Scientist: Our nanobody covers a mostly helical surface of Streptococcus uS15, a protein of the small ribosomal subunit. Numbering runs sequentially along each chain, with no antibody scheme.

The target is: MAISKEKKNEIMAQYARHEGDTGSVEVQVAVLTWEINHLNDHIKQHKKDHATYRGLMKKIGRRRNLLAYLRRTDVNRYRELIHSLGLRR

The starting binder is: QVQLQESGGGLVQPGGSLRLSCAASGFDISVNNMSWVRQAPGEGREWVSSINFIGNYPYYADSVKGRFTIARDNVKNTLYLLMDSLKSDDTAVYYCARFVFRSPPTSWGQGTQVTVSS

Backbone model:
Amino acid sequence: MAISKEKKNEIMAQYARHEGDTGSVEVQVAVLTWEINHLNDHIKQHKKDHATYRGLMKKIGRRRNLLAYLRRTDVNRYRELIHSLGLRR
Amino acid sequence: QVQLQESGGGLVQPGGSLRLSCAASGFDISVNNMSWVRQAPGEGREWVSSINFIGNYPYYADSVKGRFTIARDNVKNTLYLLMDSLKSDDTAVYYCARFVFRSPPTSWGQGTQVTVSS
Repeated sequence: MAISKEKKNEIMAQYARHEGDTGSVEVQVAVLTWEINHLNDHIKQHKKDHATYRGLMKKIGRRRNLLAYLRRTDVNRYRELIHSLGLRR
Repeated sequence: QVQLQESGGGLVQPGGSLRLSCAASGFDISVNNMSWVRQAPGEGREWVSSINFIGNYPYYADSVKGRFTIARDNVKNTLYLLMDSLKSDDTAVYYCARFVFRSPPTSWGQGTQVTVSS
């Protein structure tokens, strides 16, 4: 289940570091976090959907790597972002 | 067009409870960061509570922590503030707002008055 273009654009606008930003860590992690939570909810209803589970694991890994990069390069941005998204590390 | 309509305020005694509602139209609260702020007479606006667009992590000002609960209903596109153990210091006009990460809230409703007095 893919996020709609409209919803994705709304999330990106809220986390953009500048107008037109679609590639910053903040934007990417915010979109991934929505997708991860949405897929988690789907899997709770469809526990045998192994393809969706594999896709979920990929997104979790991607978010982890982006967050690790941000933590290494700008710890203040990292802390603000995880606080905003309700993430702990 | 974006609209926010707050309701549910009123006059209550200290220790009382209220549930505020904020009906949103023109945008989807399920993908927006939302907050409650308040403004007492003669004062600036004070942040009260926020909920992230995920809907799984609430934030509270220290002055209301433990007494207020923020919640939302994505089906009704409505934000709530459940207020318990109200004090006279909670007297204010309460506004809901949409905000952008690292920015002050920029969209406001008309507000709903909460008055706590004996």

What lies on that surface?

Colleague: Target I11, Y15, A30, W34 and L85 form a hydrophobic patch beneath the binder's CDR2. Beside it, target E10 and Q14 hydrogen-bond to CDR1, while CDR3 spans target Q14 to E80. All structures and binding outcomes here are computed predictions, not measurements. Each design is compared with the best so far, the parent sequence.

Scientist: Binder V31 rests on target K7, E10 and I11, binder N33 hydrogen-bonds to target Q14 and Y15, and binder F53 covers the hydrophobic patch. What happens to affinity with V31->Y + N33->L + F53->M?

Colleague: Predicted affinity falls sharply, and no reliable binding position emerges. Leucine cannot make asparagine's side-chain hydrogen bonds and methionine lacks the ring, but any of the three replacements could be responsible.

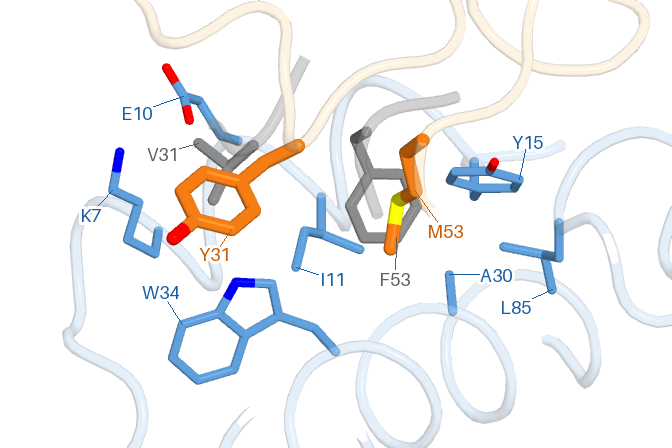
Binder F53->M and V31->Y near target I11, Y15 and W34, with old side chains gray, new ones orange and target residues blue. These views use one predicted model apiece and draw its polar contacts as dashes; the discussion ignores those that don't recur across predictions.

Scientist: In CDR2, binder Y57 lies against target G86. How would Y57->R change the interaction?

Colleague: It likely wouldn't change predicted binding, so the parent sequence stays. Arginine still meets G86, suggesting that this contact needs no ring. Binder D28 gains a backbone hydrogen bond to target E10, while binder N33 and Y59 lose bonds to target Q14 and S84, respectively.

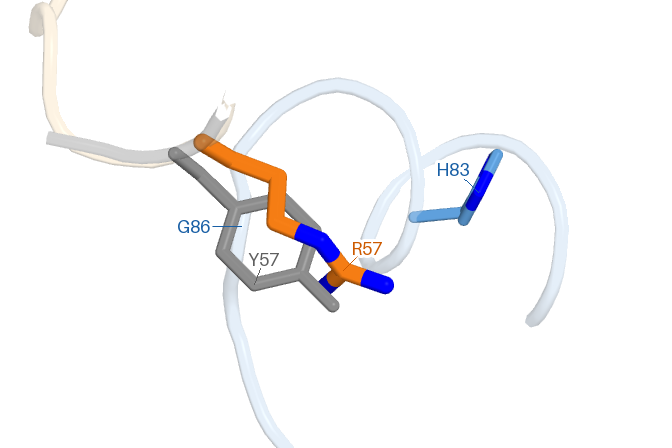
Binder Y57->R beside target H83 and G86.

Scientist: Binder D28 grazes target K7 and E10, where binder V31 also sits, and binder R102 forms a salt bridge with target E80. Would D28->T + V31->S + R102->N raise or lower binding?

Colleague: Lower it greatly, by prediction, with the binder's placement left uncertain. Serine offers less hydrophobic surface to target I11 than valine, which may matter, though the replacements cannot be separated.

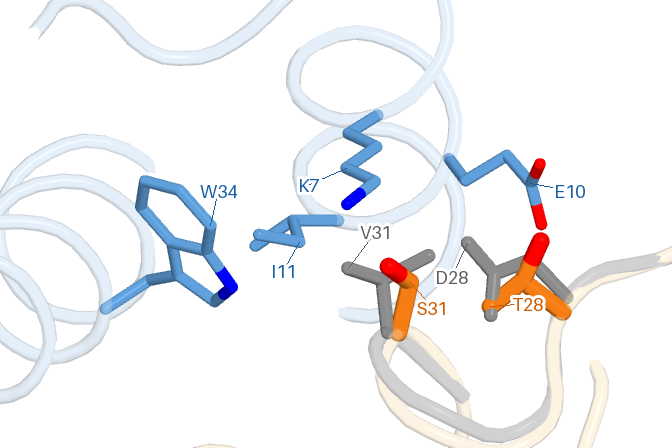
Binder V31->S and D28->T, overlaid on the parent's pose, near target K7, E10 and I11.

Scientist: Binder N52, in CDR2, hydrogen-bonds to the backbone of target S84 and L85. What happens to affinity with N52->Y?

Colleague: It is predicted to fall, and the complex has no dependable arrangement. Tyrosine is probably too bulky where a short amide reaches the target's backbone.

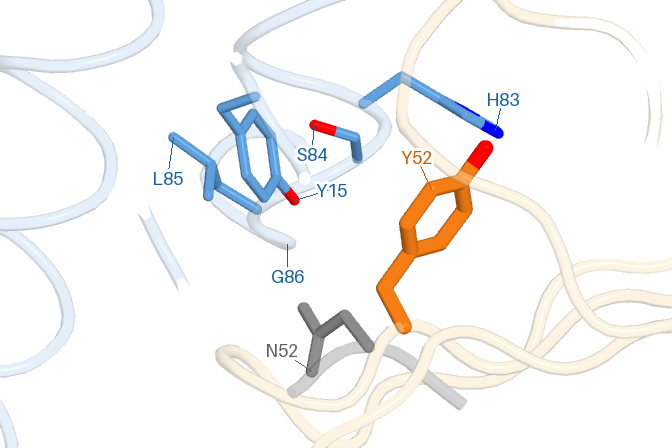
Binder N52->Y near target S84, L85 and G86.

Scientist: Binder N56 only brushes target N37 and L85, while binder R102 pairs with target E80. How would N56->D + R102->E change the interaction?

Colleague: It would be expected to weaken it severely. The new contacts are uncertain, but glutamate could turn attraction to E80 into repulsion. The added aspartate may contribute too.

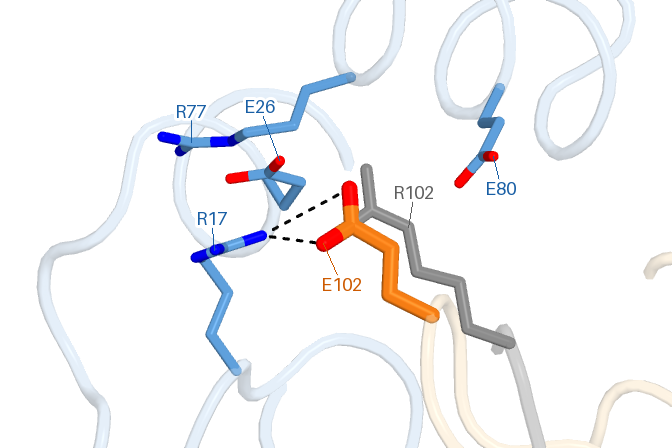
Binder R102->E among target R17, E26, R77 and E80.

Scientist: Binder F27, in CDR1, hardly reaches target E10. Relative to the parent sequence, would F27->R raise or lower binding?

Colleague: Lower it, according to the prediction, which finds no convincing docking. So faint a contact doesn't explain that; perhaps the ring supports the shape of CDR1.

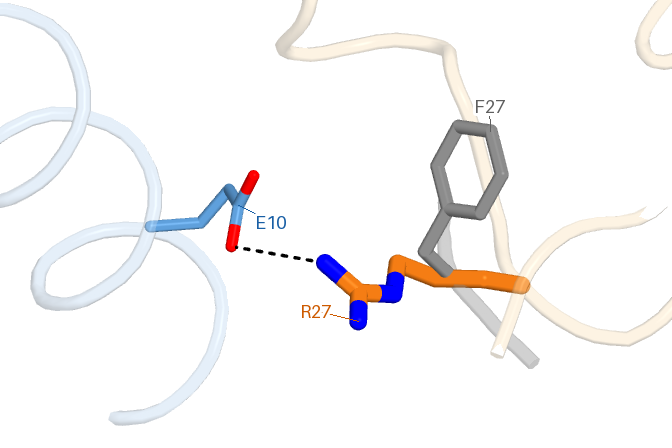
Binder F27->R near target E10.

Scientist: In CDR3, binder F99 skims target Q14, binder V100 presses against it, and binder R102 has its salt bridge. What happens to affinity with F99->W + V100->R + R102->N?

Colleague: Predicted affinity rises, and this becomes the parent sequence. Binder R100 keeps the Q14 contact and hydrogen-bonds to the backbone of target A13. Binder W99 only grazes target Q14 and S84, and binder N102 scarcely reaches target E80. The salt bridge thus seems dispensable here. Arginine's reach may help, but no replacement is isolated.

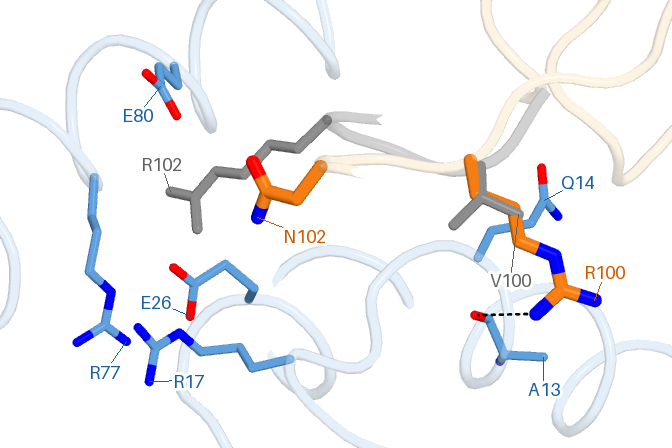
Binder V100->R and R102->N near target A13, Q14 and E80.

Scientist: Binder F27 still skims target E10, while binder N52 and R100 bond to the target's backbone at S84 and A13. How would F27->S + N52->G + R100->I change the interaction?

Colleague: It would weaken modelled binding greatly, leaving no trustworthy pose. Neither glycine nor isoleucine can supply those side-chain bonds, although losing the F27 ring could also matter.

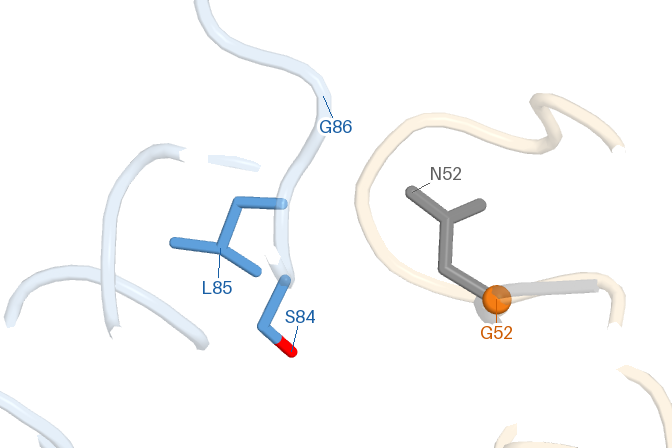
Binder N52->G, overlaid on the parent's pose, beside target S84, L85 and G86.

Scientist: Binder F53 sits on the hydrophobic patch, and binder S103 has no lasting target contact. Would F53->E + S103->P raise or lower binding?

Colleague: The prediction is much lower binding, with no settled placement. Burying a carboxylate among hydrophobic side chains is probably costly, and proline might also distort CDR3.

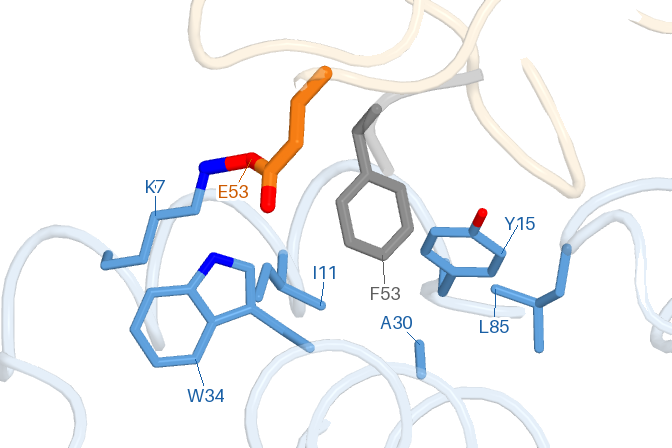
Binder F53->E near target I11, Y15, W34 and L85.

Scientist: Binder N32 hydrogen-bonds to target E10, binder F53 covers the patch, and binder Y57 meets target G86. What happens to affinity with N32->T + F53->N + Y57->W?

Colleague: Computed affinity drops steeply, and the new contacts can't be read reliably. A small polar amide seems a poor match for the patch, though the other replacements may share the blame.

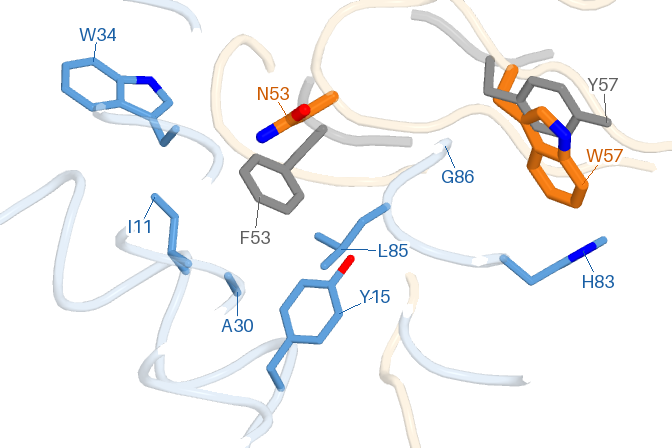
Binder F53->N and Y57->W near target Y15, W34, L85 and G86.

Scientist: How would F53->L alone change the interaction, given that the binder's ring touches target I11, Y15, A30, W34 and L85?

Colleague: It would weaken predicted binding drastically, with no clear docking position. Hydrophobicity alone appears insufficient. Leucine probably lacks the reach and flat face that phenylalanine offers target Y15 and W34.

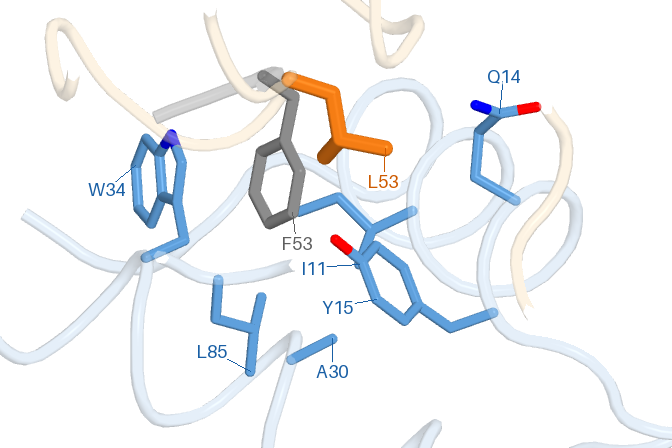
Binder F53->L among target I11, Y15, A30, W34 and L85.

Scientist: Binder F101 shares a backbone-to-backbone hydrogen bond with target Q14 and lies against target Y15, E26, E80, L81 and S84. Binder P104 makes no steady contact. Would F101->M + P104->G raise or lower binding?

Colleague: Raise it, by prediction, and both enter the parent sequence. Binder M101 keeps the backbone bond and touches target Y15, E26 and L81. Binder N33 and W99 settle against target Q14, and N33 bonds to the backbone of target S84. Meanwhile, binder N32, F53 and N56 lose contacts with target Q14, A30 and L85, respectively. A flexible methionine, a freer glycine or both may let CDR3 sit better.

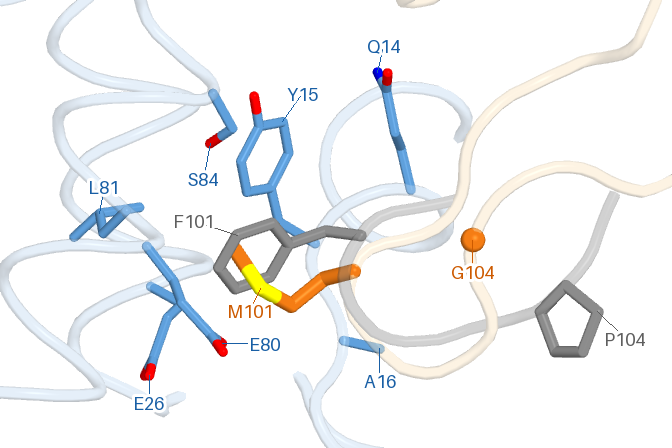
Binder F101->M and P104->G with target Q14, Y15, E26 and L81.

Scientist: Binder F53 now rests on target I11, Y15, W34 and L85. What happens to affinity with F53->E by itself?

Colleague: Predicted affinity falls sharply. Glutamate merely brushes Y15, and binder V31 loses its contact with target I11. With no accompanying replacement, this is clearer evidence that the patch tolerates a carboxylate poorly.

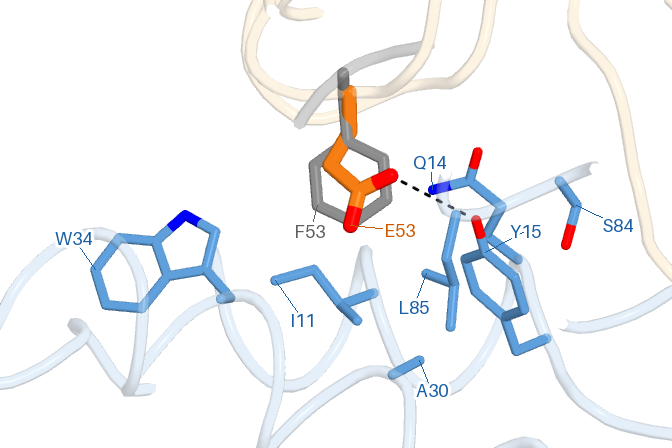
Binder F53->E with target I11, Y15, W34 and L85.

Scientist: Binder F27 grazes target E10, binder N52 bonds to the backbone of target H83 and S84, and binder W99 lies on target Q14, Y15 and S84. How would F27->N + N52->D + W99->L change the interaction?

Colleague: It would be expected to weaken it greatly, and no pose is dependable. Aspartate cannot donate hydrogen bonds to backbone carbonyls as asparagine does, and leucine covers less surface than tryptophan. Either could contribute, as could losing F27.

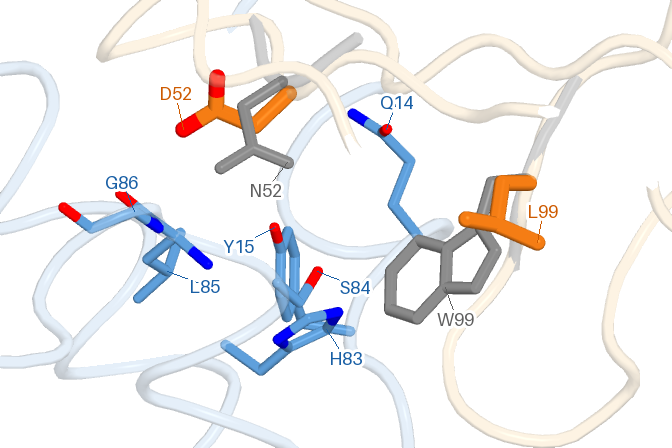
Binder N52->D and W99->L near target Q14, Y15, H83 and S84.

Scientist: Next to F27, binder D28 now forms a salt bridge with target K7 and a backbone hydrogen bond to target E10. Binder R100 leans on target Q14. Would F27->L + D28->K + R100->K raise or lower binding?

Colleague: Lower it substantially, the prediction says. Binder K100 still meets Q14, but L27 and K28 have no stable contact with the target. Binder N33 and W99 lose their packing against Q14, despite new contacts from binder N32, F53 and N102. Repulsion between binder K28 and target K7 is one possible cause.

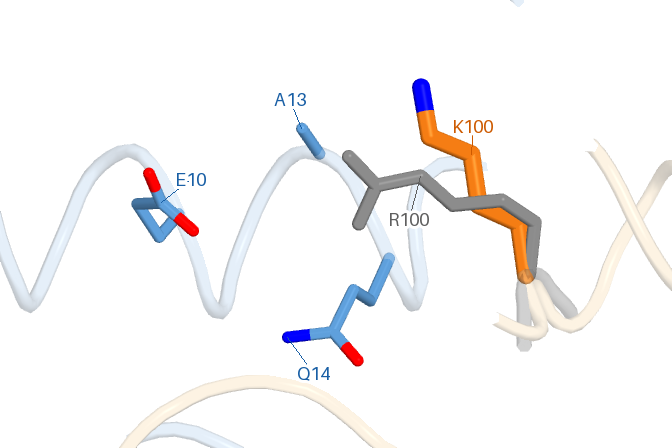
Binder R100->K near target E10, A13 and Q14.

Scientist: Binder P105, in CDR3, has no consistent contact with the target. What happens to affinity with P105->L?

Colleague: Predicted affinity rises greatly, and this becomes the parent sequence. Leucine makes no steady contact either. Binder N102 now rests against target R17, while binder D28 comes close to the like-charged target E10. These contacts hardly explain so large a gain; removing proline may let the loop adopt a more suitable shape.

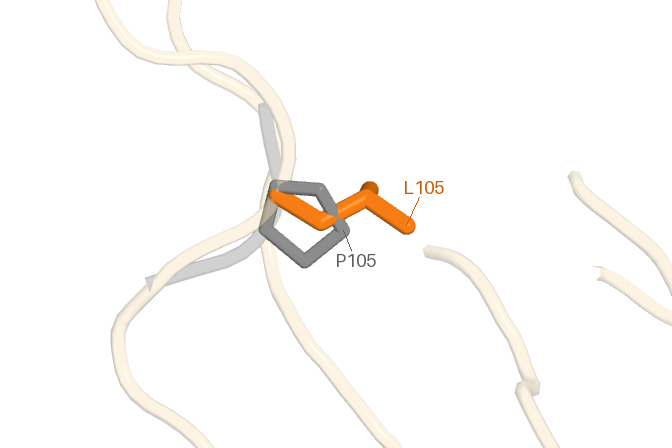
Binder P105->L, with no target residue near enough to draw.

Scientist: Binder N32, in CDR1, hydrogen-bonds to target E10. How would N32->Q change the interaction?

Colleague: It would weaken modelled binding. Glutamine bonds to target Q14 instead, binder D28 loses its backbone bond to E10, and binder R100 loses its packing against Q14. The extra methylene probably carries the amide out of position for E10.

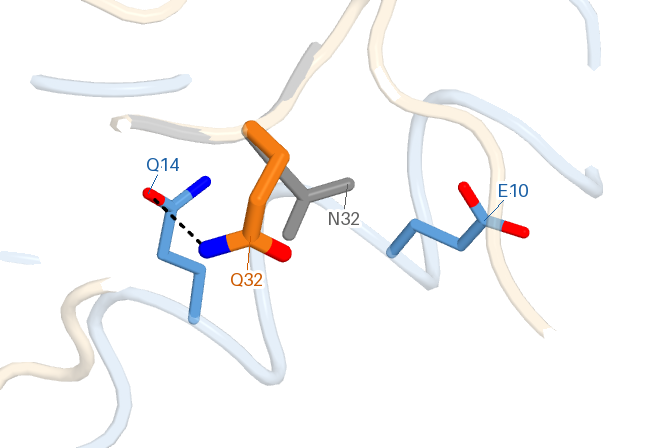
Binder N32->Q near target E10 and Q14.

Scientist: Which design comes out best overall?

Colleague: The one carrying F99->W + V100->R + F101->M + R102->N + P104->G + P105->L, all in CDR3. Its predicted binding is far better than the starting binder's, and its interface is modelled with confidence.

Its sequence is: QVQLQESGGGLVQPGGSLRLSCAASGFDISVNNMSWVRQAPGEGREWVSSINFIGNYPYYADSVKGRFTIARDNVKNTLYLLMDSLKSDDTAVYYCARWRMNSGLTSWGQGTQVTVSS

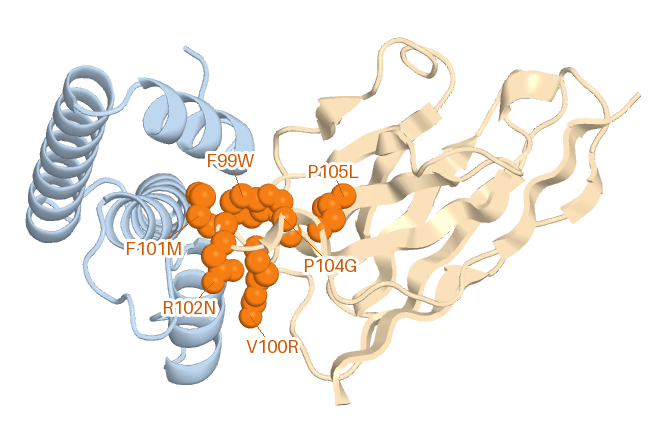
The whole final complex, with the target pale blue, the binder pale orange and side chains that differ from the start as orange spheres.

Scientist: So what does this target want from a binder?

Colleague: The predictions favor phenylalanine at binder position 53, on the patch around target Y15 and W34, flanked by hydrophobic binder V31 and I54. They also favor short amides at the polar edges: binder N32 for target E10, binder N52 for the target's backbone around S84 and L85, and, less certainly, binder N33 for target Q14 and Y15. Binder position 57 accepts tyrosine or arginine.

In CDR3, they favor broad W99, long R100 and flexible M101 around target Q14 and Y15, with binder position 101 keeping its backbone bond and binder N102 beside target R17. Just beyond, they prefer binder G104 and L105 to prolines, though only L105 among the retained replacements shows its benefit alone.

They argue against leucine or glutamate at binder position 53, tyrosine at 52 and a longer amide at 32. Every design replacing binder F27 also has weaker predicted binding, despite that residue's faint contact. Charge reversals at binder positions 28 and 102 look risky too, though that evidence comes only from combined replacements.